The target is a bacterial DUF6908 domain-containing protein, possibly just one domain of it.

Target sequence: MMKLYQAFATDLNQLLNSARAVRITVPGYMPLSVEEIGSSGDGYRLVSLCHYGEQNGDLMRDPDIVFLFHNLPDGAAAEPVSFRNDYLGIVQEVYRYDETGRRTHVVPSLKQELKEFARAWLATLREQGFFARTAVREILSP

Starting nanobody, numbered sequentially like the target: QVQLVESGGGLVQVGGSLRLSCVVSGSSFVIYLMGWYRQAPGKRREMVADIATSGFTNYAGSVKGRFTISRDNAKKTSYLQMNNVKPEDTGVYYCRLLSMGIYWGQGTQVTVSS

Structure prediction before any mutation:
Amino acid sequence: MMKLYQAFATDLNQLLNSARAVRITVPGYMPLSVEEIGSSGDGYRLVSLCHYGEQNGDLMRDPDIVFLFHNLPDGAAAEPVSFRNDYLGIVQEVYRYDETGRRTHVVPSLKQELKEFARAWLATLREQGFFARTAVREILSP
Amino acid sequence: QVQLVESGGGLVQVGGSLRLSCVVSGSSFVIYLMGWYRQAPGKRREMVADIATSGFTNYAGSVKGRFTISRDNAKKTSYLQMNNVKPEDTGVYYCRLLSMGIYWGQGTQVTVSS
Repeated sequence: MMKLYQAFATDLNQLLNSARAVRITVPGYMPLSVEEIGSSGDGYRLVSLCHYGEQNGDLMRDPDIVFLFHNLPDGAAAEPVSFRNDYLGIVQEVYRYDETGRRTHVVPSLKQELKEFARAWLATLREQGFFARTAVREILSP
Repeated sequence: QVQLVESGGGLVQVGGSLRLSCVVSGSSFVIYLMGWYRQAPGKRREMVADIATSGFTNYAGSVKGRFTISRDNAKKTSYLQMNNVKPEDTGVYYCRLLSMGIYWGQGTQVTVSS
């Protein structure tokens, strides 16, 4: 489980390639964005992995997985903590936080489901060419 | 338990049409990507088409303009409409989905005869 989260961090860092936000385009697929989006309620760095579609000129997440980064002495680990799909109207979060930033609730079944989904999705993105040099990479400005 | 049931395969004449279906059951997590792959004897399995939740599609160059993938999210079903089929379209067609993992159907044979 920690090895899997370390693999996620490796993949996300590879896609970012030292940038804070990138858009990656492979012909035939929706654009993929990888973006640092701030901090969790308890202060951990958050990175979004998101395919964007378009509906009536609005950007639609299909899907957006947010990863919470643990920067440990022996390497980074990325835990998937939310799922959003705008076409399905679904927003799901693994943790809830109080006003002081402490975690008050966890959804253990979702935590397991997002781990399995993220593993499959990142493998599929690699197969589709999003990690290849031929993918078109654009650094995004804040 | 996730199960994929493919149907619609069979014998079709060159220039004819077939429609393949794949029905997904048993998944409680969102089905993000549905696709079709094919394999001819002695060849590698190759992507034919896939479709995301949004309806966004991708096609192999060899089938673009002849095949159409679609999906019905409520029925958890994907369809591959195969038009103007050619002998090189012969093979076993597999449904593939991405959800809590990558899942494959058992395959359905498509045979294009002259």

All structures and binding changes described here are computed predictions, not experimental observations.

What happens when the nanobody receives p.Asp50Trp in CDR2 and p.Ile102Leu in CDR3? The calculation strongly disfavors the pair, so the starting design remains the parent, the one on which further mutations are made. Asp50 only grazes target Tyr29 and Gln128, while Ile102 rests against target Ala120. The mutant has no reliable pose. Tryptophan may be too bulky here, but the two effects cannot be separated.

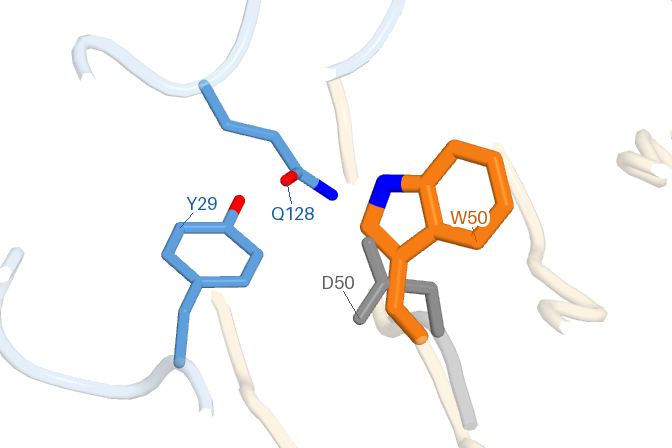
The p.Asp50Trp site with target Tyr29 and Gln128; close-ups show the old side chain in gray, the new one in orange and target residues in blue. Throughout, dashed lines are the polar contacts of just the one model drawn; a bond that most other predictions lack is treated as absent in the text.

How does p.Leu98Phe in CDR3 fare? It is predicted to weaken binding greatly and is dropped. Leu98 nestles against Phe117, Ala120, Trp121 and Thr124 on a target helix, whereas the phenylalanine version cannot be placed with confidence. Both side chains are hydrophobic, so the likely problem is fitting a larger, rigid ring into this space.

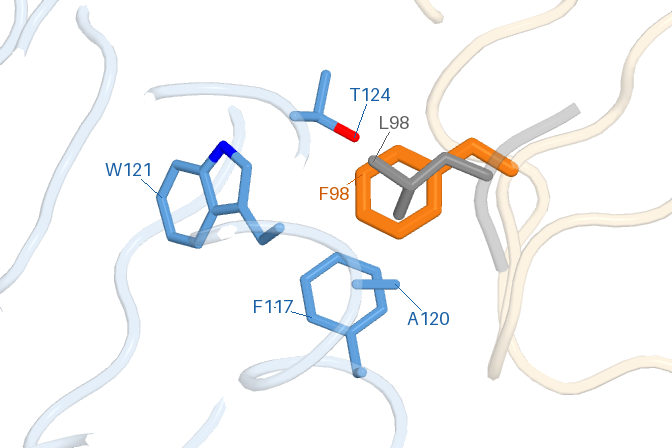
The p.Leu98Phe site with target Phe117, Ala120, Trp121 and Thr124.

What about p.Val30Ser in CDR1 with p.Gly101Lys in CDR3? This design is heavily disfavored by the calculation and is not kept. Val30 lies against target Phe83 and Leu88, and Gly101 just brushes target Ala120. No dependable arrangement emerges for the mutant. Serine may cover the hydrophobic patch poorly, lysine may crowd the helix, or both.

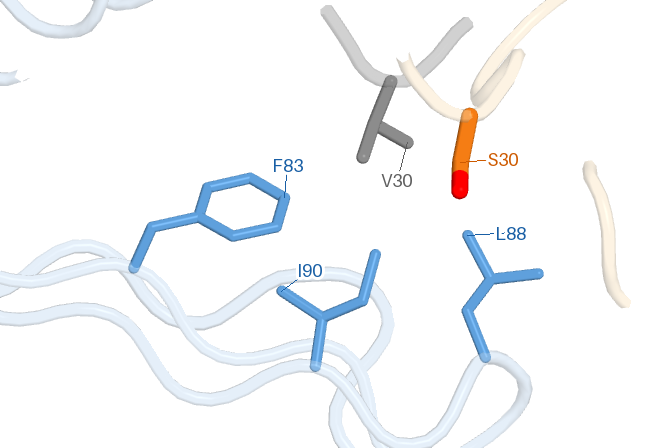
The p.Val30Ser site with target Phe83, Leu88 and Ile90.

What does p.Gly101Val do alone? Predicted binding weakens sharply, and the parent stays. The glycine has little contact with target Ala120 to lose, yet valine leaves the pose uncertain. As with lysine, there may be no room for a side chain, or CDR3 may need a backbone shape that glycine adopts most easily.

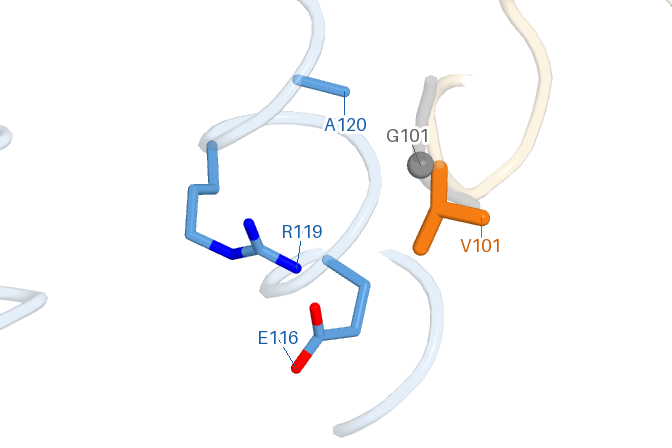
The p.Gly101Val site with target Glu116, Arg119 and Ala120.

How does the nanobody respond to p.Phe56Leu in CDR2 plus p.Ile102Tyr? The combination is strongly disfavored by the calculation and is set aside. Phe56 covers the target loop of Gly28, Tyr29 and Met30, and Ile102 meets target Ala120. The mutant lacks a trustworthy pose. Losing the flat ring at 56 or adding a large one at 102 could each contribute.

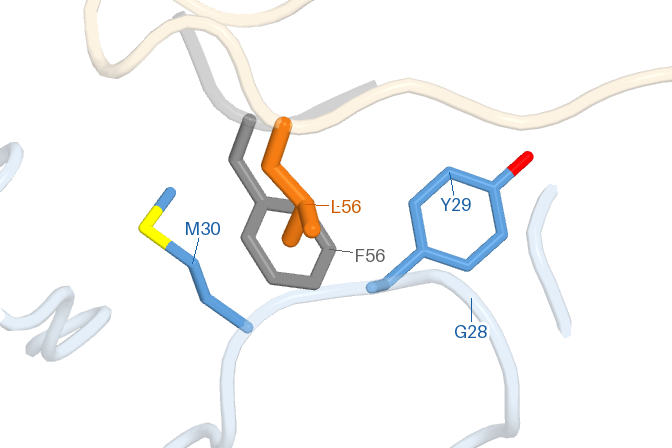
The p.Phe56Leu site with target Gly28, Tyr29 and Met30.

What follows from p.Ser54Ala in CDR2? It is predicted to weaken binding and is not retained. Ser54 hydrogen-bonds to target Asp62 through both side chain and backbone, and leans on target Tyr87. Alanine preserves the tyrosine contact but loses the hydrogen bonding. The hydroxyl, a natural partner for a carboxylate, probably also holds this turn where its backbone can reach Asp62.

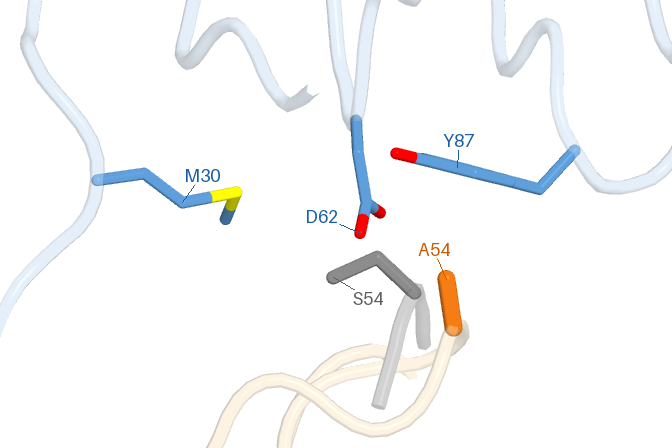
The p.Ser54Ala site with target Met30, Asp62 and Tyr87.

How does p.Ser54Arg fare alongside p.Ser99Gln in CDR3? The calculation disfavors this design by a wide margin, leaving the parent in place. Ser54 engages target Asp62 and Tyr87, while Ser99 skims target Phe117. The mutant yields no convincing complex. Arginine could in principle pair with Asp62, but it may be too long for serine's niche, and glutamine may share the blame.

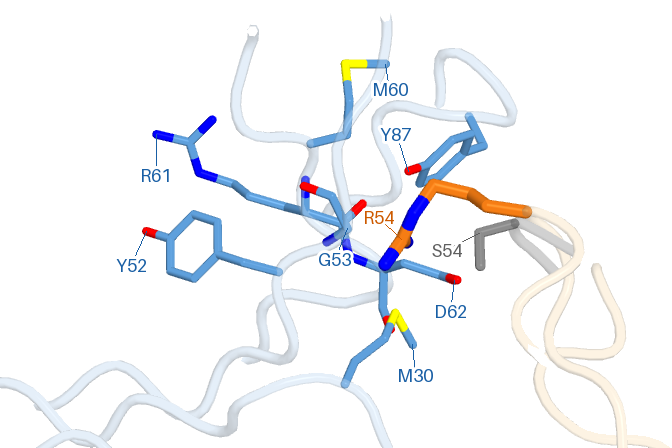
The p.Ser54Arg variant laid onto the parent's pose, with target Met30, Tyr52, Gly53, Met60, Arg61, Asp62 and Tyr87.

What is the effect of p.Thr53His in CDR2? A large weakening of binding is predicted, and the mutation is discarded. Thr53 both hydrogen-bonds to target Asp62 and presses against target Leu88. With histidine, the nanobody's placement becomes unreliable. Threonine offers a hydroxyl and a methyl group in a compact shape, which an imidazole ring probably cannot imitate.

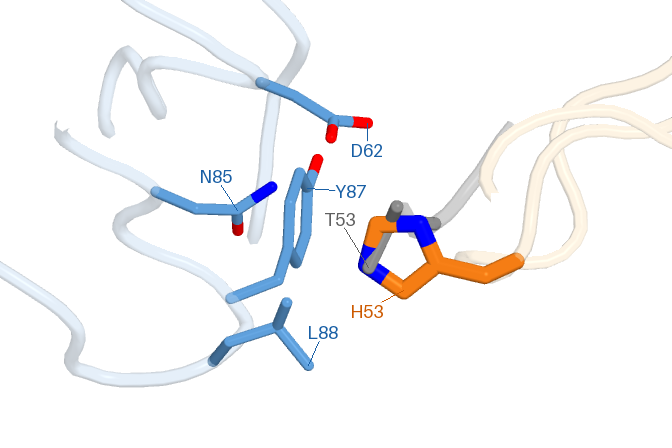
The p.Thr53His site with target Asp62, Asn85, Tyr87 and Leu88.

What comes of combining p.Val30Pro and p.Phe56Gly? The calculation disfavors them, and neither is carried forward. Proline keeps valine's contact with target Phe83 but trades target Leu88 for Ile90. Glycine gives up the phenylalanine's steady contacts with target Gly28, Tyr29 and Met30. Uncovering that loop is a plausible cost, although proline's share is unknown.

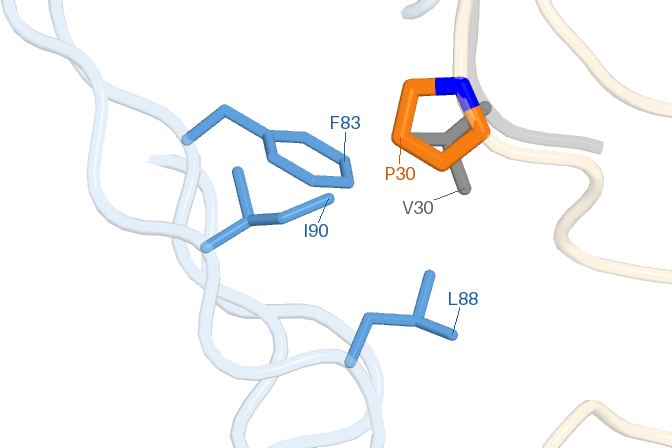
The p.Val30Pro site with target Phe83, Leu88 and Ile90.

How do p.Ser54Tyr and p.Ser99Thr perform together? They are predicted to weaken binding substantially, so the parent is unchanged. The serines' contacts, with target Asp62 and Tyr87 from position 54 and faintly with target Phe117 from 99, give way to an unresolved pose. Tyrosine carries its hydroxyl much farther from the backbone. Position 54 seems to need a side chain both short and polar, though threonine's effect is not isolated.

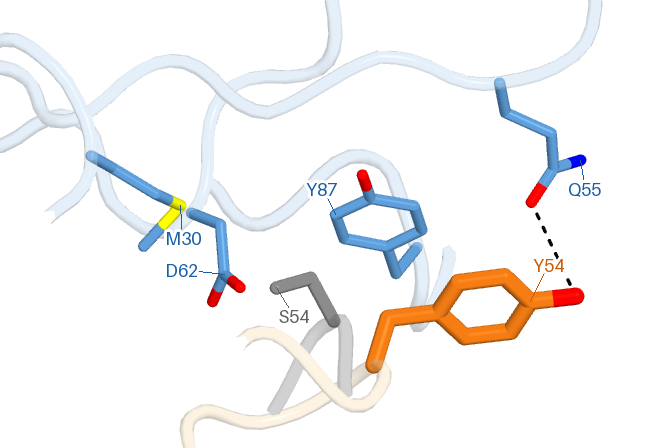
The p.Ser54Tyr site with target Met30, Gln55, Asp62 and Tyr87.

What does p.Ser28Gly in CDR1 change? Predicted binding is essentially unchanged, and the parent keeps its serine. Ser28 has only a glancing contact with target Glu113, and glycine makes no lasting contact at all. This side chain appears to contribute little.

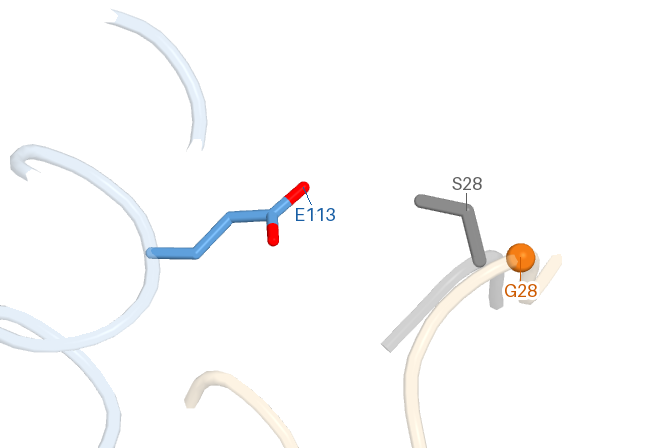
The p.Ser28Gly site with target Glu113.

How is p.Val30Glu received? The calculation strongly disfavors it, and it goes no further. Valine sits against target Phe83 and Leu88, but glutamate produces no credible pose. Burying a charge against these hydrophobic residues is probably costly. This fits the earlier designs, in which nonpolar proline keeps a contact here and the serine-containing mutant cannot be placed.

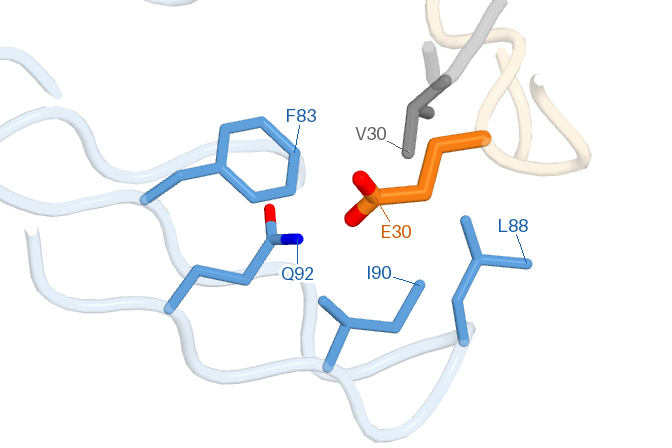
The p.Val30Glu site with target Phe83, Leu88, Ile90 and Gln92.

What happens with p.Ser28Asn and p.Ser99Asp? Binding is predicted to be far weaker, and both are dropped. The serines only lightly touch target Glu113 and Phe117, respectively, so those contacts do not explain why the mutant's pose is uncertain. Aspartate may be unwelcome beside an aromatic ring on a helix rich in glutamates. Position 99 has only changed in pairs, however, so its role remains unproven.

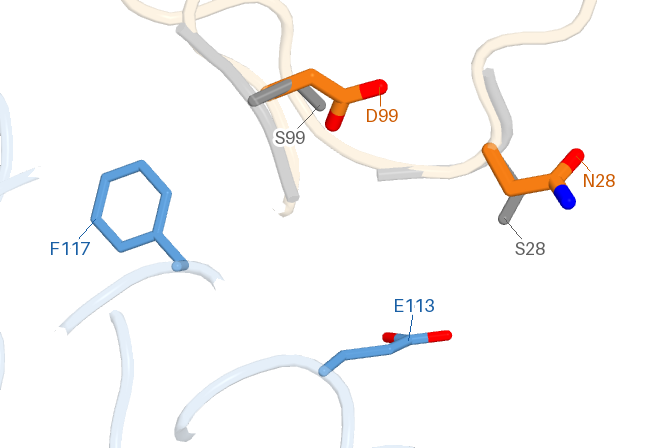
The p.Ser99Asp and p.Ser28Asn sites with target Glu113 and Phe117.

What does p.Met100Arg do in CDR3? It is predicted to strengthen binding, and this design becomes the parent. Methionine lies against target Glu113. Arginine keeps that contact, extends along target Glu116 and forms a salt bridge with it, while a backbone-to-backbone hydrogen bond appears with target Phe117. A long, positively charged side chain seems well suited to this acidic stretch of helix, since it can both pack and pair charges.

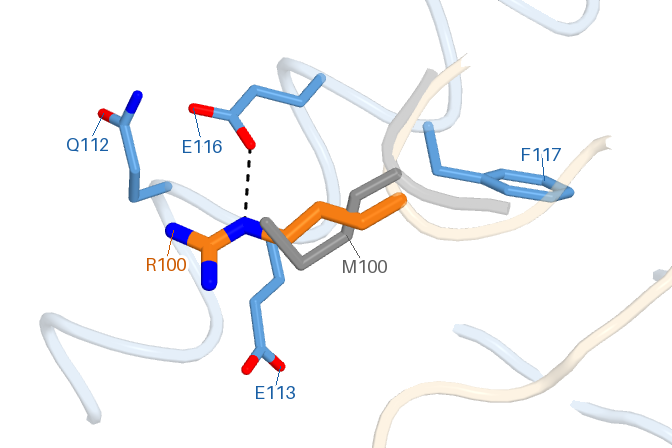
The p.Met100Arg site with target Gln112, Glu113, Glu116 and Phe117.

With Arg100 in place, how do p.Tyr32Met in CDR1 and p.Asn58Ala in CDR2 fare? The calculation favors the pair, and both pass into the new parent. Tyr32 contacts target Asp62, Pro63, Phe117 and Trp121 and hydrogen-bonds to the Asp62 backbone. Methionine loses that bond and the Trp121 contact, keeps the rest and reaches target Phe83. Ala58 still touches target Tyr29, but lacks asparagine's hydrogen bond to it and its contact with target Gly28. Flexible methionine may fit the hydrophobic surface better, but the contacts do not clearly explain the gain, and neither mutation can be credited alone.

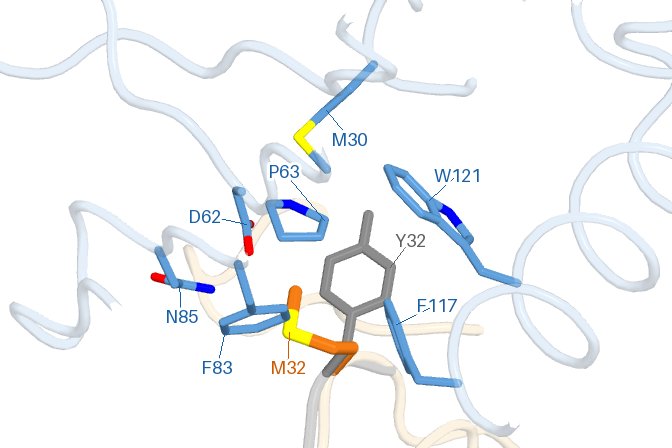
The p.Tyr32Met site with target Met30, Asp62, Pro63, Phe83, Asn85, Phe117 and Trp121.

What results from p.Phe29Tyr and p.Leu33Asp, both in CDR1? They are predicted to weaken binding severely and are not adopted. Phe29 sits among target Phe83, Glu113, Leu114 and Phe117, while Leu33 grazes target Thr124 and Gln128. Neither replacement holds a steady contact. Elsewhere, binder Val30 gains target Ile90, but Met32 loses target Asp62, and Arg100 loses its packing and salt bridge with target Glu116. A hydroxyl in a largely hydrophobic pocket, or a new charge at 33, may shift the whole interface.

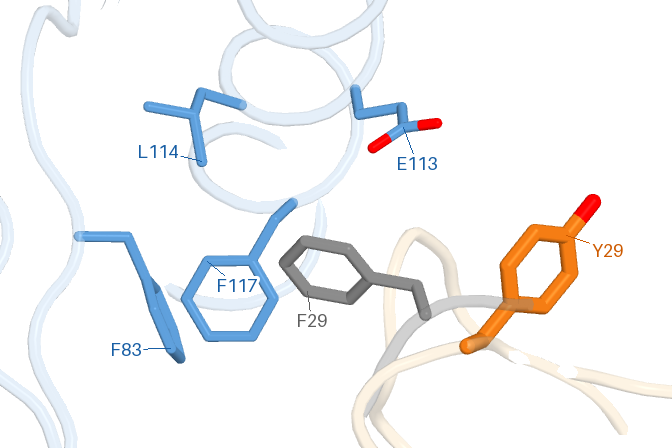
The p.Phe29Tyr site with target Phe83, Glu113, Leu114 and Phe117.

How do p.Ala52Pro and p.Phe56His in CDR2 turn out? This design is favored by the calculation, and both mutations are kept. Ala52 hardly reaches target Met30 and Asp62, whereas proline settles against Met30. Histidine retains phenylalanine's contacts with target Tyr29 and Met30, though not Gly28. Binder Thr53 also gains a hydrogen bond to target Asn85. Proline may stiffen the loop in a useful shape while histidine preserves a flat ring, but their separate contributions are unknown.

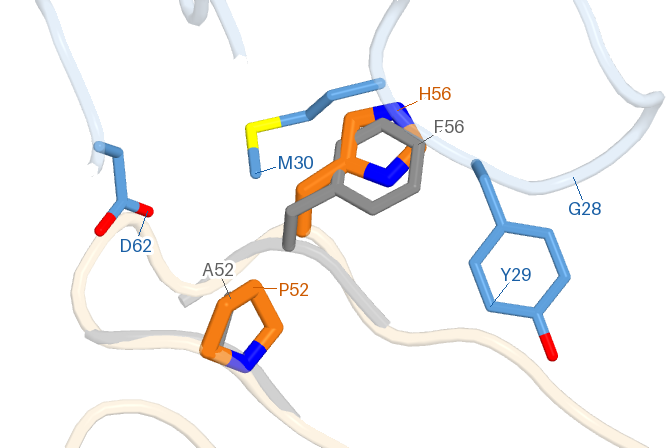
The p.Phe56His and p.Ala52Pro sites with target Gly28, Tyr29, Met30 and Asp62.

That design is the best overall, carrying p.Tyr32Met, p.Ala52Pro, p.Phe56His, p.Asn58Ala and p.Met100Arg. It is predicted to bind far more strongly than the starting nanobody, and its modelled interface is confident.

Final sequence: QVQLVESGGGLVQVGGSLRLSCVVSGSSFVIMLMGWYRQAPGKRREMVADIPTSGHTAYAGSVKGRFTISRDNAKKTSYLQMNNVKPEDTGVYYCRLLSRGIYWGQGTQVTVSS

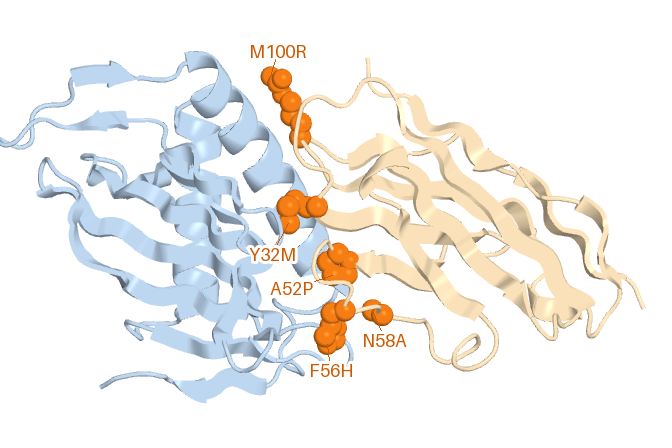
The whole final complex, with the target in pale blue, the binder in pale orange and side chains that differ from the start as orange spheres.

Against this target, the predictions favor closely fitting hydrophobic side chains at the center of the interface. Binder Phe29, Val30 and Met32 together cover target Pro63, Phe83, Leu88, Leu114 and Phe117, while Leu98 and Ile102 lie along the helix around target Ala120. Positive charge suits that helix's acidic residues: in the final design, binder Arg100 forms salt bridges with target Glu113 and Glu116, and Arg96 pairs with target Glu127 and hydrogen-bonds to Thr124.

In CDR2, the predictions favor small hydroxyl-bearing residues at 53 and 54, both bonding to target Asp62, with Thr53 also reaching Asn85. Pro52 with a flat ring at 56, histidine in the best design, suits the target's Tyr29 and Met30 loop, and alanine suffices at 58.

The calculation argues against extra bulk at binder positions 53 and 98, a negative charge at 30, removing the hydroxyl at 54 and replacing Gly101. Large residues at 54, replacements at 99 or 102, and added polarity at 29 or 33 also warrant caution, although they appear only in paired mutations.